# Minibinder variants against the MIF4G domain of yeast cap-binding complex subunit 1

A phenylalanine, flanked by a second phenylalanine and a tyrosine, formed the most distinctive feature of this site. It lay on a helix of the target, the MIF4G domain of nuclear cap-binding protein complex subunit 1 from Saccharomyces cerevisiae.

Target sequence: CKEMMPDIRTIGESVKAFEDDIKFLSEAIMNEYGHEDYFNNALLSTLNAVVVEQPQKQAAIALLTMVVNSKNNVAGKSIINYFFEELQKWCKQTYNDEFKSTSNETGPWNKIKLILRFLSILSPMFLVDELINIYKSLFELSIELNNLDPGNRVPLSEAIYTNTLLNIPYLFFFNRNNDGLRTKVEELLAYVEQNYLVKTTDINLLREYNGEPPYEMVELVRVVLPNVK

Starting binder sequence: LIFNKFTKVNYEDNTSFIKVIYLHEFVLRNPDSEEGKEAFKKAIENFAEKLAALKKVLGFSEEEDKEFIASLLKLFDIFSKFTEEDIRRRR

Predicted structure:
């Protein structure tokens, strides 16, 4: 039989095999999780590597996680808790470290962005308030850093602001039926709009992703999901 | 961390949303795959069927239904562009 970890790394490359691969992998994880530490650690490390290194496969890994959770709740919870711990670790390291690059390429910012996206997609699995608190803390940090030098651009602040804001559409889309969450997100975005001083008329940093401002993306989600109001 | 307990309906709804995103990204990266195109079309149709009861309650007109589908496809295109940008920015 093929090793499970290589099959996780190639997940979703064949649409024909996809459903069978999800079923096979979820059953293998359900049966093996919790027996040996080396398996648990290899699984979590492999999932993390795909999530942060192959962003085109995040949806496939998210689906696998949900199917695993339906079969073995302990395994599903462990995966979610692991990614929360990873996100908090990178946020803490970023808070304690200085980054001199505005780039989203490597280091803690890229990992924060991609893990936050993954957890936002999976946020229906847990009480989302803790994830909302992370979003809020990141926005507050970006505002604070931006205000330390009001006359000049602050690349670290811009990176935090951009990376956090571009994940909001995923949070909104996957929680469209949660009126309480919608209100919290709208209040958070209003707070950010009122308090974040935009220091450049050139929005190249925000446009690098697709040439659209992030607030327009949130409004698009509202149009798609009119039943959420 | 407090975890939600899924009903069968909630679970199926969320997995179908995730699958639509996966299939859309697959089709964009594999435009010659007829299997991919068919799977994506079926996933969209299944998603639309799950909303049928909601449409009936809300009284969507034929024009509102067309606008909803168009907006949904545009949203998935935006998600795929975020993924393409993240891939391009990797070393």
């Amino acid at each position: 039989c093929k090793e499970m970890m290589p099959d996780i790394r190639t997940i979703g490359e064949s649409v024909k095999a996809f459903e069978d691969d999800i079923k096979f992998l979820s059953e293998a994880i359900m049966n093996e999780y919790g027996h040996e530490d080396y398996f648990n650690n290899a699984l979590l490390s492999t999932l993390n590597a795909v999530v942060v290194e192959q962003p085109q496969k995040q949806a496939a890994i998210a689906l696998l996680t949900m199917v695993v959770n339906s079969k073995n709740n302990v395994a599903g919870k462990s995966i979610i808790n692991y990614f929360f711990e990873e996100l908090q670790k990178w946020c803490k390291q970023t808070y304690n470290d200085e980054f001199k690059s505005t780039s989203n390429e490597t280091g803690p910012w890229n990992k924060i962005k991609l893990i936050l996206r993954f957890l936002s997609i999976l946020s229906p699995m847990f009480l989302v308030d803790e994830l909302i608190n992370i979003y809020k803390s990141l926005f507050e940090l970006s505002i604070e850093l931006n205000n330390l030098d009001p006359g000049n651009r602050v690349p670290l602040s811009e990176a935090i602001y951009t990376n956090t804001l571009l994940n909001i559409p995923y949070l909104f889309f996957f929680n469209r039926n949660n009126d309480g969450l919608r209100t919290k997100v709208e209040e958070l975005l209003a707070y950010v709009e009122q308090n974040y001083l935009v220091k450049t008329t050139d929005i190249n940093l925000l446009r690098e992703y697709n040439g659209e401002p992030p607030y327009e993306m949130v409004e698009l989600v509202r149009v798609v999901l009119p039943n959420v109001k | 961390l407090i975890f939600n307990k899924f009903t069968k309906v909630n679970y199926e709804d969320n997995t179908s949303f995730i699958k639509v995103i996966y299939l859309h990204e697959f089709v964009l990266r594999n435009p010659d795959s007829e299997e991919g195109k068919e799977a994506f079309k079926k996933a969209i149709e299944n998603f639309a069927e799950k909303l049928a009861a909601l449409k009936k309650v809300l009284g969507f007109s034929e024009e509102e239904d067309k606008e909803f589908i168009a907006s949904l496809l545009k949203l998935f295109d935006i998600f795929s562009k975020f993924t393409e940008e993240d891939i391009r920015r990797r070393r």

That phenylalanine was target F173. The 91-residue binder had an N-terminal loop and three helices, with helices 1 and 3 meeting F173. All structures and effects on binding were computed, not measured.

Each mutant was built on and compared with the current lead, initially the starting design. Edited residues belong to the binder, and the partners they touch belong to the target.

## L75F

Binder L75, in helix 3, rested against target F173, L220 and V224. Predicted binding was improved, and this mutant became the current lead. F75 kept F173 and V224 and exchanged L220 for P169 and Y170. The larger ring probably filled this aromatic, nonpolar patch more completely than leucine.

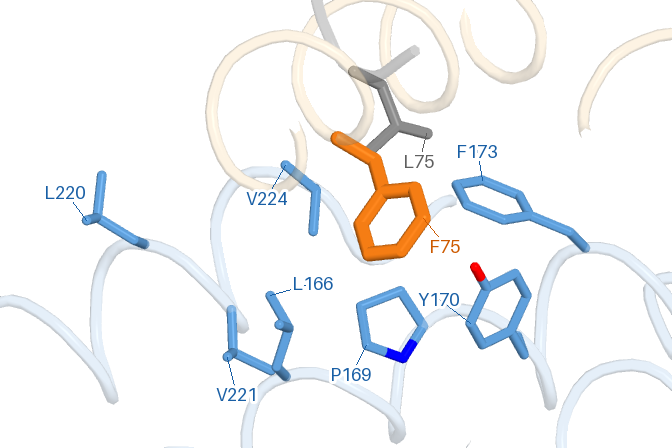
L75F near target P169, Y170, F173 and V224, with the old side chain gray, the new one orange and target residues blue. Dashes in these pictures mark polar contacts in a single prediction; only those that persist from model to model count as bonds in the text.

## L23T/F26W

L23 and F26, in helix 1, both touched target V15. Computed binding went down sharply, and the current lead stayed. The mutant could not be placed reliably on the target. Threonine may have removed nonpolar surface, or tryptophan may have crowded it, but the two effects could not be separated.

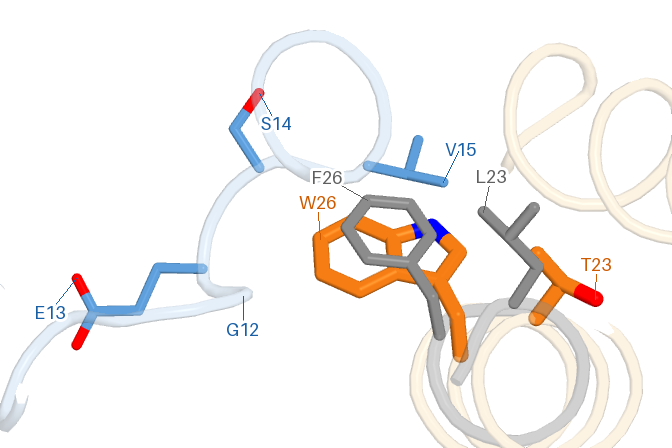
L23T and F26W beside target G12, E13, S14 and V15.

## Y11I/E64K

Y11 in helix 1 lay against target M66 and S70, while E64 in helix 3 grazed R176 and K229. The mutant underperformed in silico and was dropped. I11 kept both partners and K64 had no stable one. The pose shifted, and binder I2 lost its backbone hydrogen bond with target L127, which may have contributed.

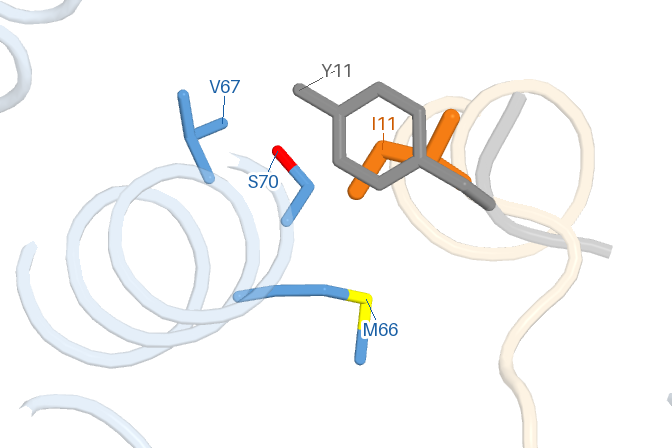
Y11I beside target M66, V67 and S70.

## Y11E/Y22F

Y11 touched target M66 and S70. Further along helix 1, Y22 contacted G12 and F18 and hydrogen-bonded to the G12 backbone. Predicted binding was probably reduced, and neither edit was kept. E11 only skimmed its partners, and F22 added A60 but lacked the hydroxyl for the hydrogen bond. Either loss could have mattered.

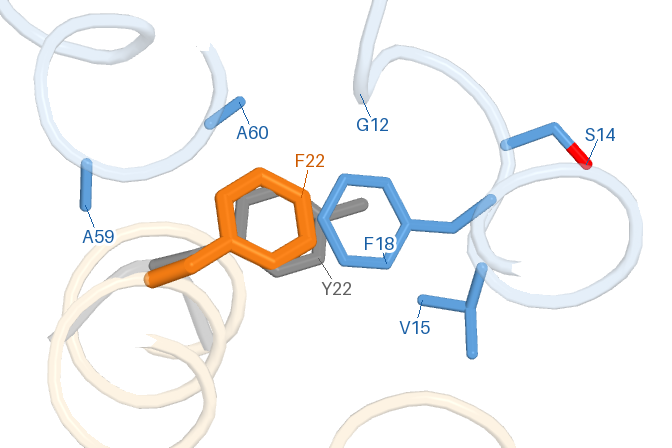
Y22F among target G12, V15, F18, A59 and A60.

## D13F/R90F

D13 in helix 1 had no consistent partner, and R90 in helix 3 touched target N110. Computed binding went up, making this the current lead. F13 lay against target R176, whereas F90 made no lasting contact. Binder Y11 also gained a hydrogen bond to target S70. Aromatic rings pair well with arginine, a plausible benefit, although neither edit was tested alone.

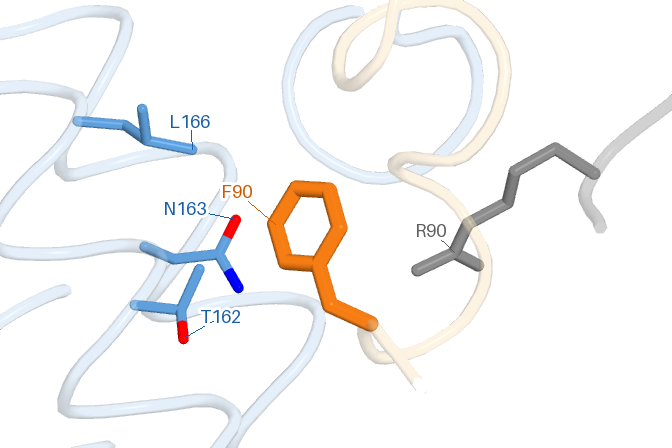
R90F near target T162, N163 and L166, with the old binder laid onto the new pose.

## R29A/E67D

R29 in helix 1 touched target Q56, and E67 in helix 3 touched N227. Predicted binding was essentially unchanged, so the current lead stood. A29 let go of Q56, and D67 scarcely reached N227, suggesting that these contacts contributed little.

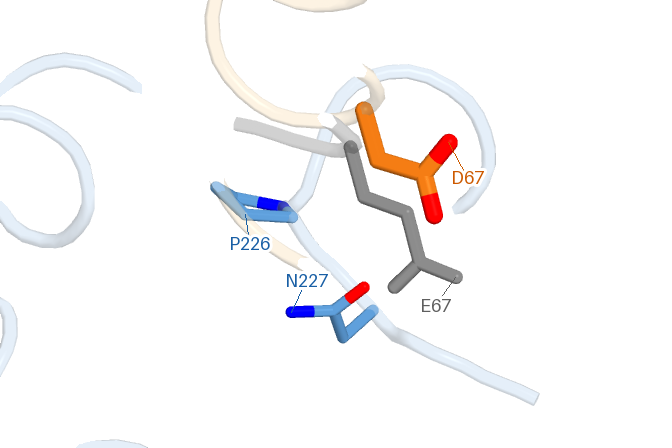
E67D beside target P226 and N227.

## F60D/I78F

F60, in the loop before helix 3, leaned on target R176, and I78 in helix 3 met L220. The mutant performed about equally in silico and was not adopted. D60 formed salt bridges with R176 and K229, while F78 reached L206, Y209 and V224. Charged groups must shed water to pair, which may have offset the gain.

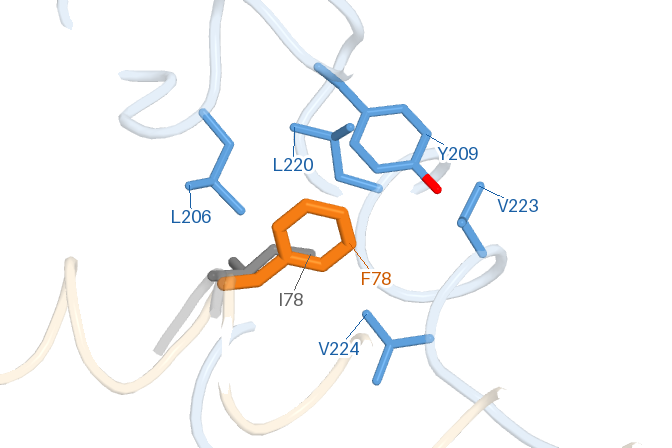
I78F among target L206, Y209, L220, V223 and V224.

## A39I/R89I

A39 in helix 2 grazed target V15, and R89 in helix 3 formed a salt bridge with E105. Computed binding stayed level, and the edits were set aside. I39 made fuller contact with V15, while I89 lost the bridge and only brushed K113. A small gain and a small loss may have cancelled.

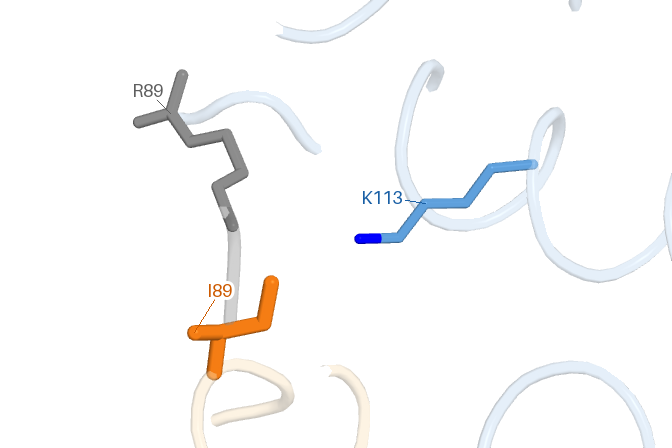
R89I near target K113, with the old binder laid onto the new pose.

## E67D/S71A

In helix 3, E67 contacted target N227 and S71 contacted F173. Expected affinity was about the same, leaving the current lead in place. D67 only grazed K229, and A71 touched both F173 and V224. Any benefit from that nonpolar contact may have been balanced by losses at binder Y11 and F13.

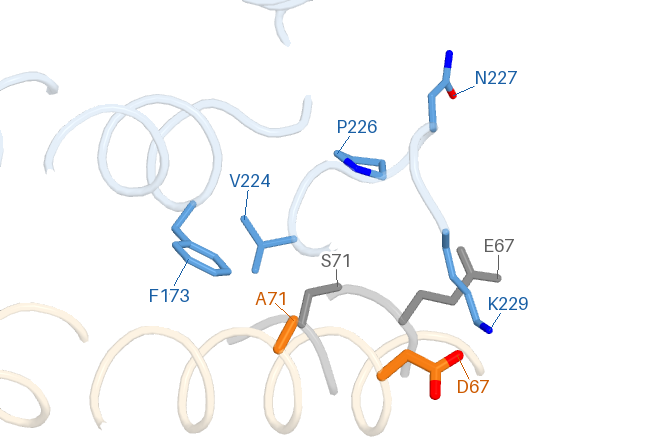
S71A and E67D near target F173, V224, P226, N227 and K229.

## L1H/F3K

In the N-terminal loop, L1 covered target F84, F126 and E130, and F3 covered K77, I80 and N81. Predicted binding hardly changed, and the mutant was not kept. Neither new residue held a partner, the pose shifted, and binder I2 and N4 lost hydrogen bonds to the target backbone. The contacts did not explain why this cost so little.

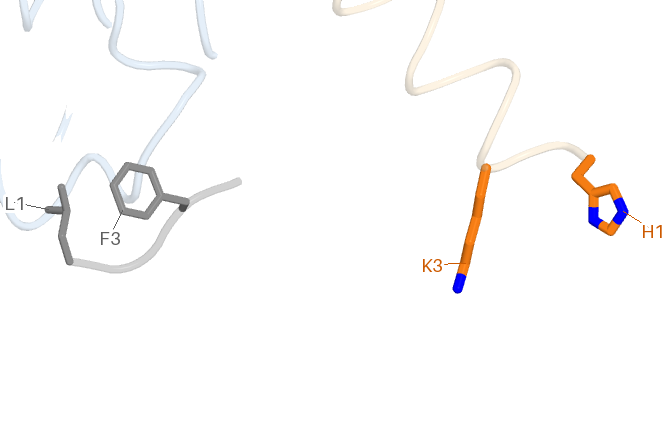
L1H and F3K, with the old binder laid onto the new pose and no target residue close enough to draw.

## S71I/I87S

S71 touched target F173, and I87, later in helix 3, brushed P55. Computed binding held roughly steady, so the current lead remained. In a shifted pose, I71 met F172 and S87 skimmed I203. Binder helix 1 both gained and lost contacts, possibly an even trade.

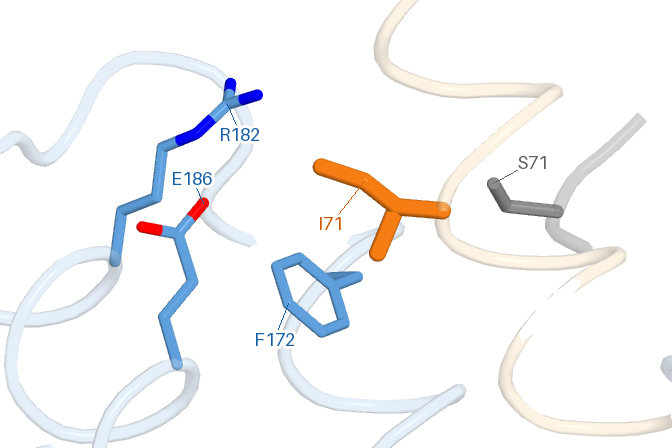
S71I near target F172, R182 and E186, with the old binder laid onto the new pose.

## N4W/L23K

Loop residue N4 hydrogen-bonded to the backbone of target P124, M125 and F126, and L23 touched V15. The mutant was expected to be a far weaker binder and was discarded. No reliable pose emerged. Tryptophan could not mimic the asparagine amide, and lysine put a charge at a nonpolar contact. Both mutants with a polar residue at 23 fared very poorly, hinting at a role for leucine, but each carried another edit.

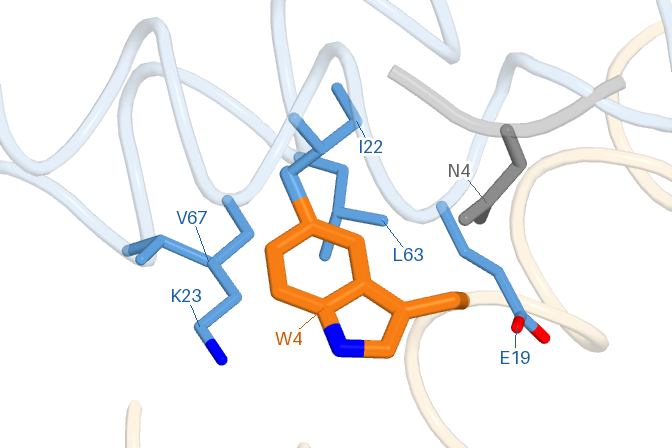
N4W near target E19, I22, K23, L63 and V67, with the old binder laid onto the new pose.

## F17L/R29A

In helix 1, F17 lay against target F173 and F174, and R29 against Q56. This mutant slightly outperformed the current lead in silico and replaced it. L17 kept both aromatic partners, and A29 had no stable contact. Leucine may have fitted the rings more comfortably, though the contacts showed no clear cause.

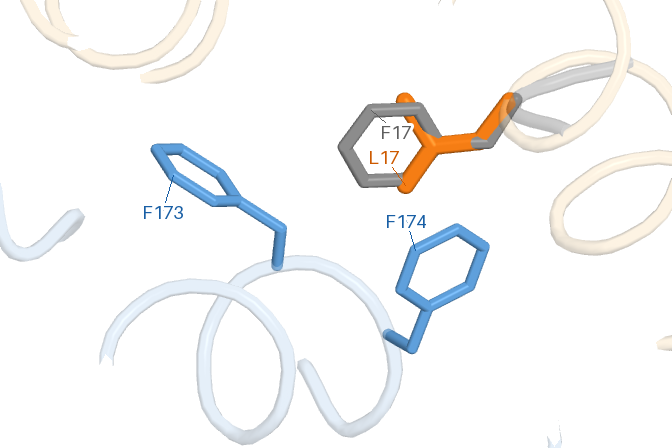
F17L beside target F173 and F174.

## I2F/F68Q

Loop residue I2 touched target L127 and shared a backbone hydrogen bond with it. F68 in helix 3 contacted F173, R176 and P226. The edits were expected to reduce affinity and were not kept. F2 preserved the L127 interactions, but Q68 held only a hydrogen bond to R176. Lost aromatic packing at 68 seemed the likelier cause.

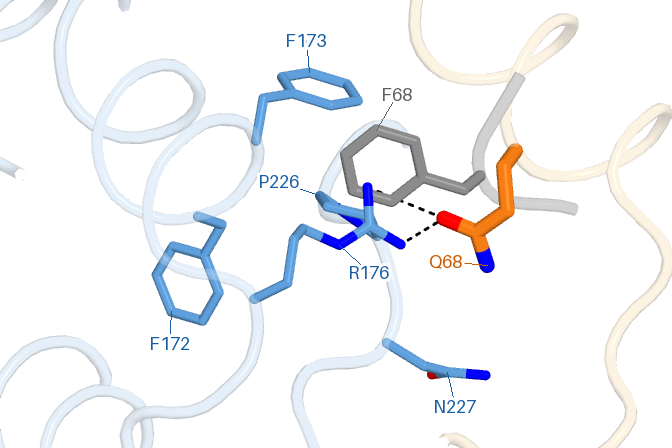
F68Q among target F172, F173, R176, P226 and N227.

## F60D/E85D

F60 now touched target R176 and K229, while E85 in helix 3 sat near the like-charged E208. Predicted binding was about unchanged, and the current lead stayed. D60 again formed both salt bridges, and D85 grazed L206. Binder N14 and I18 lost target M66, perhaps offsetting the better charge pairing.

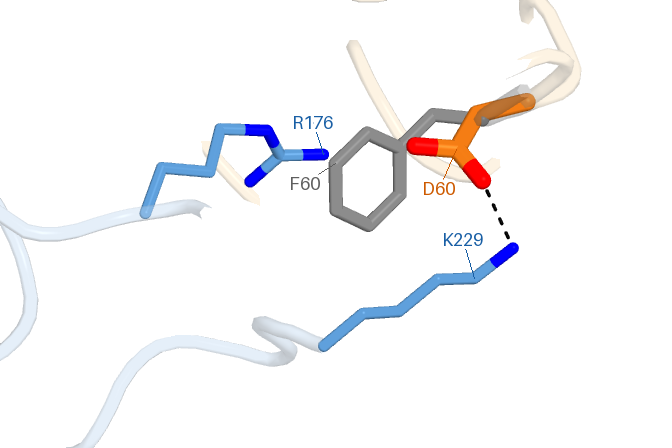
F60D beside target R176 and K229.

## E25D/K55G

E25 in helix 1 touched target Q56, and K55 in helix 2 had no regular partner. Computed binding went up slightly, and the mutant became the current lead. D25 kept Q56 and added a salt bridge with R117, while G55 lay just within reach of R176. The shorter acid may have placed its charge better, or removing a lysine near an arginine may have helped.

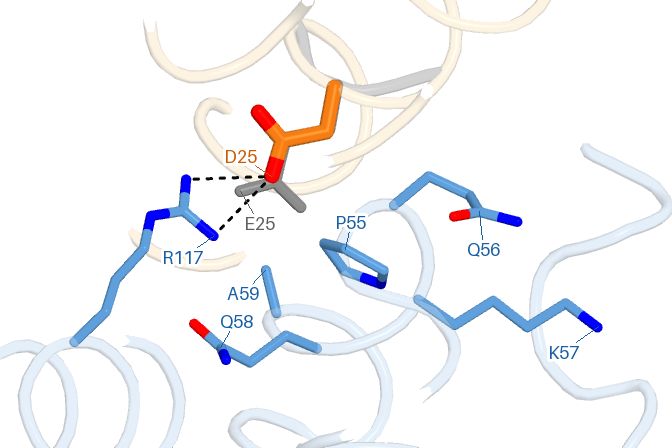
E25D near target P55, Q56, A59 and R117.

## F60D/F90R

F60 contacted target R176, V228 and K229, and F90 had settled against E53 and P55. The mutant roughly matched the current lead in silico and was not adopted. D60 made its usual salt bridges. R90 kept both partners and hydrogen-bonded to the V52 backbone, suggesting that position 90 did not need a ring.

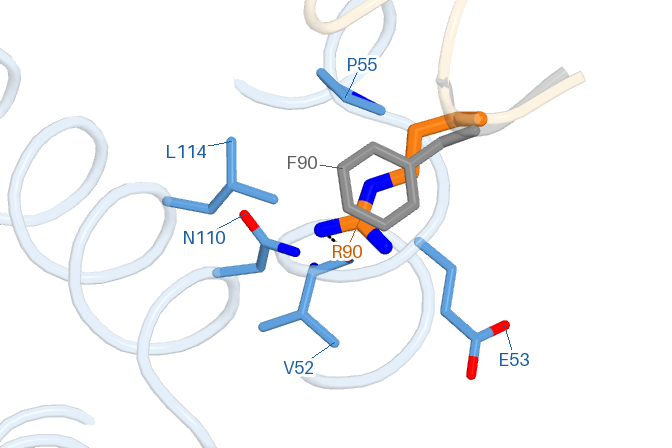
F90R among target V52, E53, P55, N110 and L114.

## G55S/F79L

G55 grazed target R176, and F79 in helix 3 touched L166, L220, V221 and V224. Expected affinity barely moved, and neither edit was retained. S55 hydrogen-bonded to R176, while L79 only skimmed L166 and Y170. That bond and restored contacts with target M66 may have compensated for the smaller side chain.

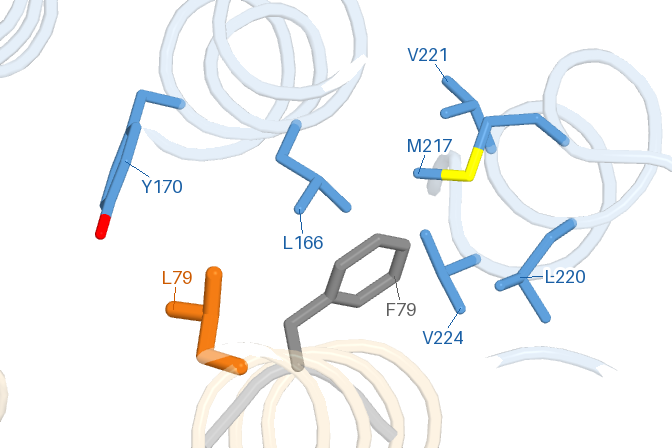
F79L among target L166, Y170, L220, V221 and V224.

## I78W

I78 in helix 3 touched target Y209. Computed binding stayed about the same, and the current lead was kept. W78 spread across L166, M217, L220, V221 and V224, but binder K74 and F79 lost contacts there. The large ring probably redistributed packing more than it added any.

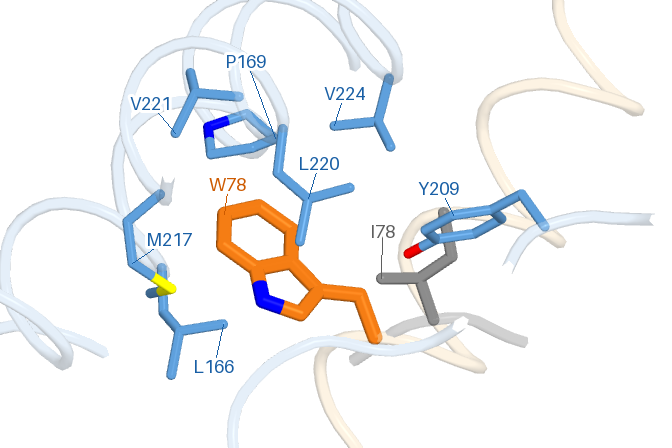
I78W among target L166, Y209, M217, L220, V221 and V224.

## The best design

The best design was the E25D/K55G mutant, which carried D13F/F17L/E25D/R29A/K55G/L75F/R90F in all. It was expected to be a far stronger binder than the start, and its interface was predicted with confidence.

Final binder sequence: LIFNKFTKVNYEFNTSLIKVIYLHDFVLANPDSEEGKEAFKKAIENFAEKLAALGKVLGFSEEEDKEFIASLLKFFDIFSKFTEEDIRRFR

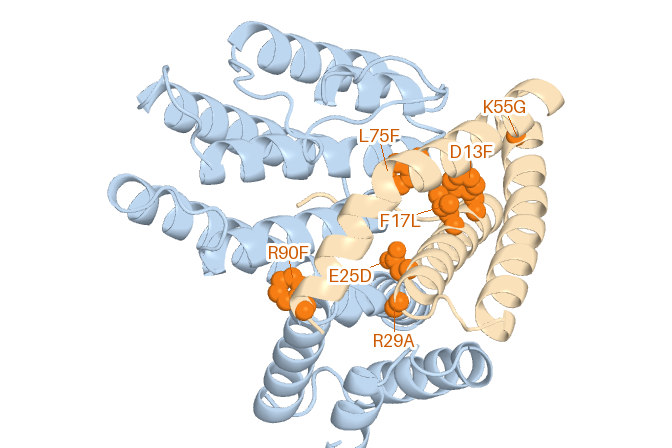
The final complex, with the target pale blue, the binder pale orange and side chains that differ from the start as orange spheres.

## What this target wants from a binder

The predictions favored nonpolar coverage of target Y170, F173 and F174, supplied by binder L17, I18, I21, F68, L72 and F75. Phenylalanine at 75 had the clearest support, as the only improving edit tested alone. Leucine sufficed at 17, and a ring appeared preferable at 68.

Around that core, the favored designs kept binder L23 and F26 against target V15, tyrosines at 11 and 22, and N4 bonded to the target backbone. Phenylalanine at 13 and an aspartate at 25 facing target R117 accompanied gains. All of this evidence came from paired edits.

The predictions argued for avoiding polar residues at binder positions 23 and 68, and for caution in replacing Y11 or Y22 or placing tryptophan at 4 or 26. Extra contacts alone were not enough: salt bridges from position 60 and larger rings at 78 came with no clear gain in computed binding.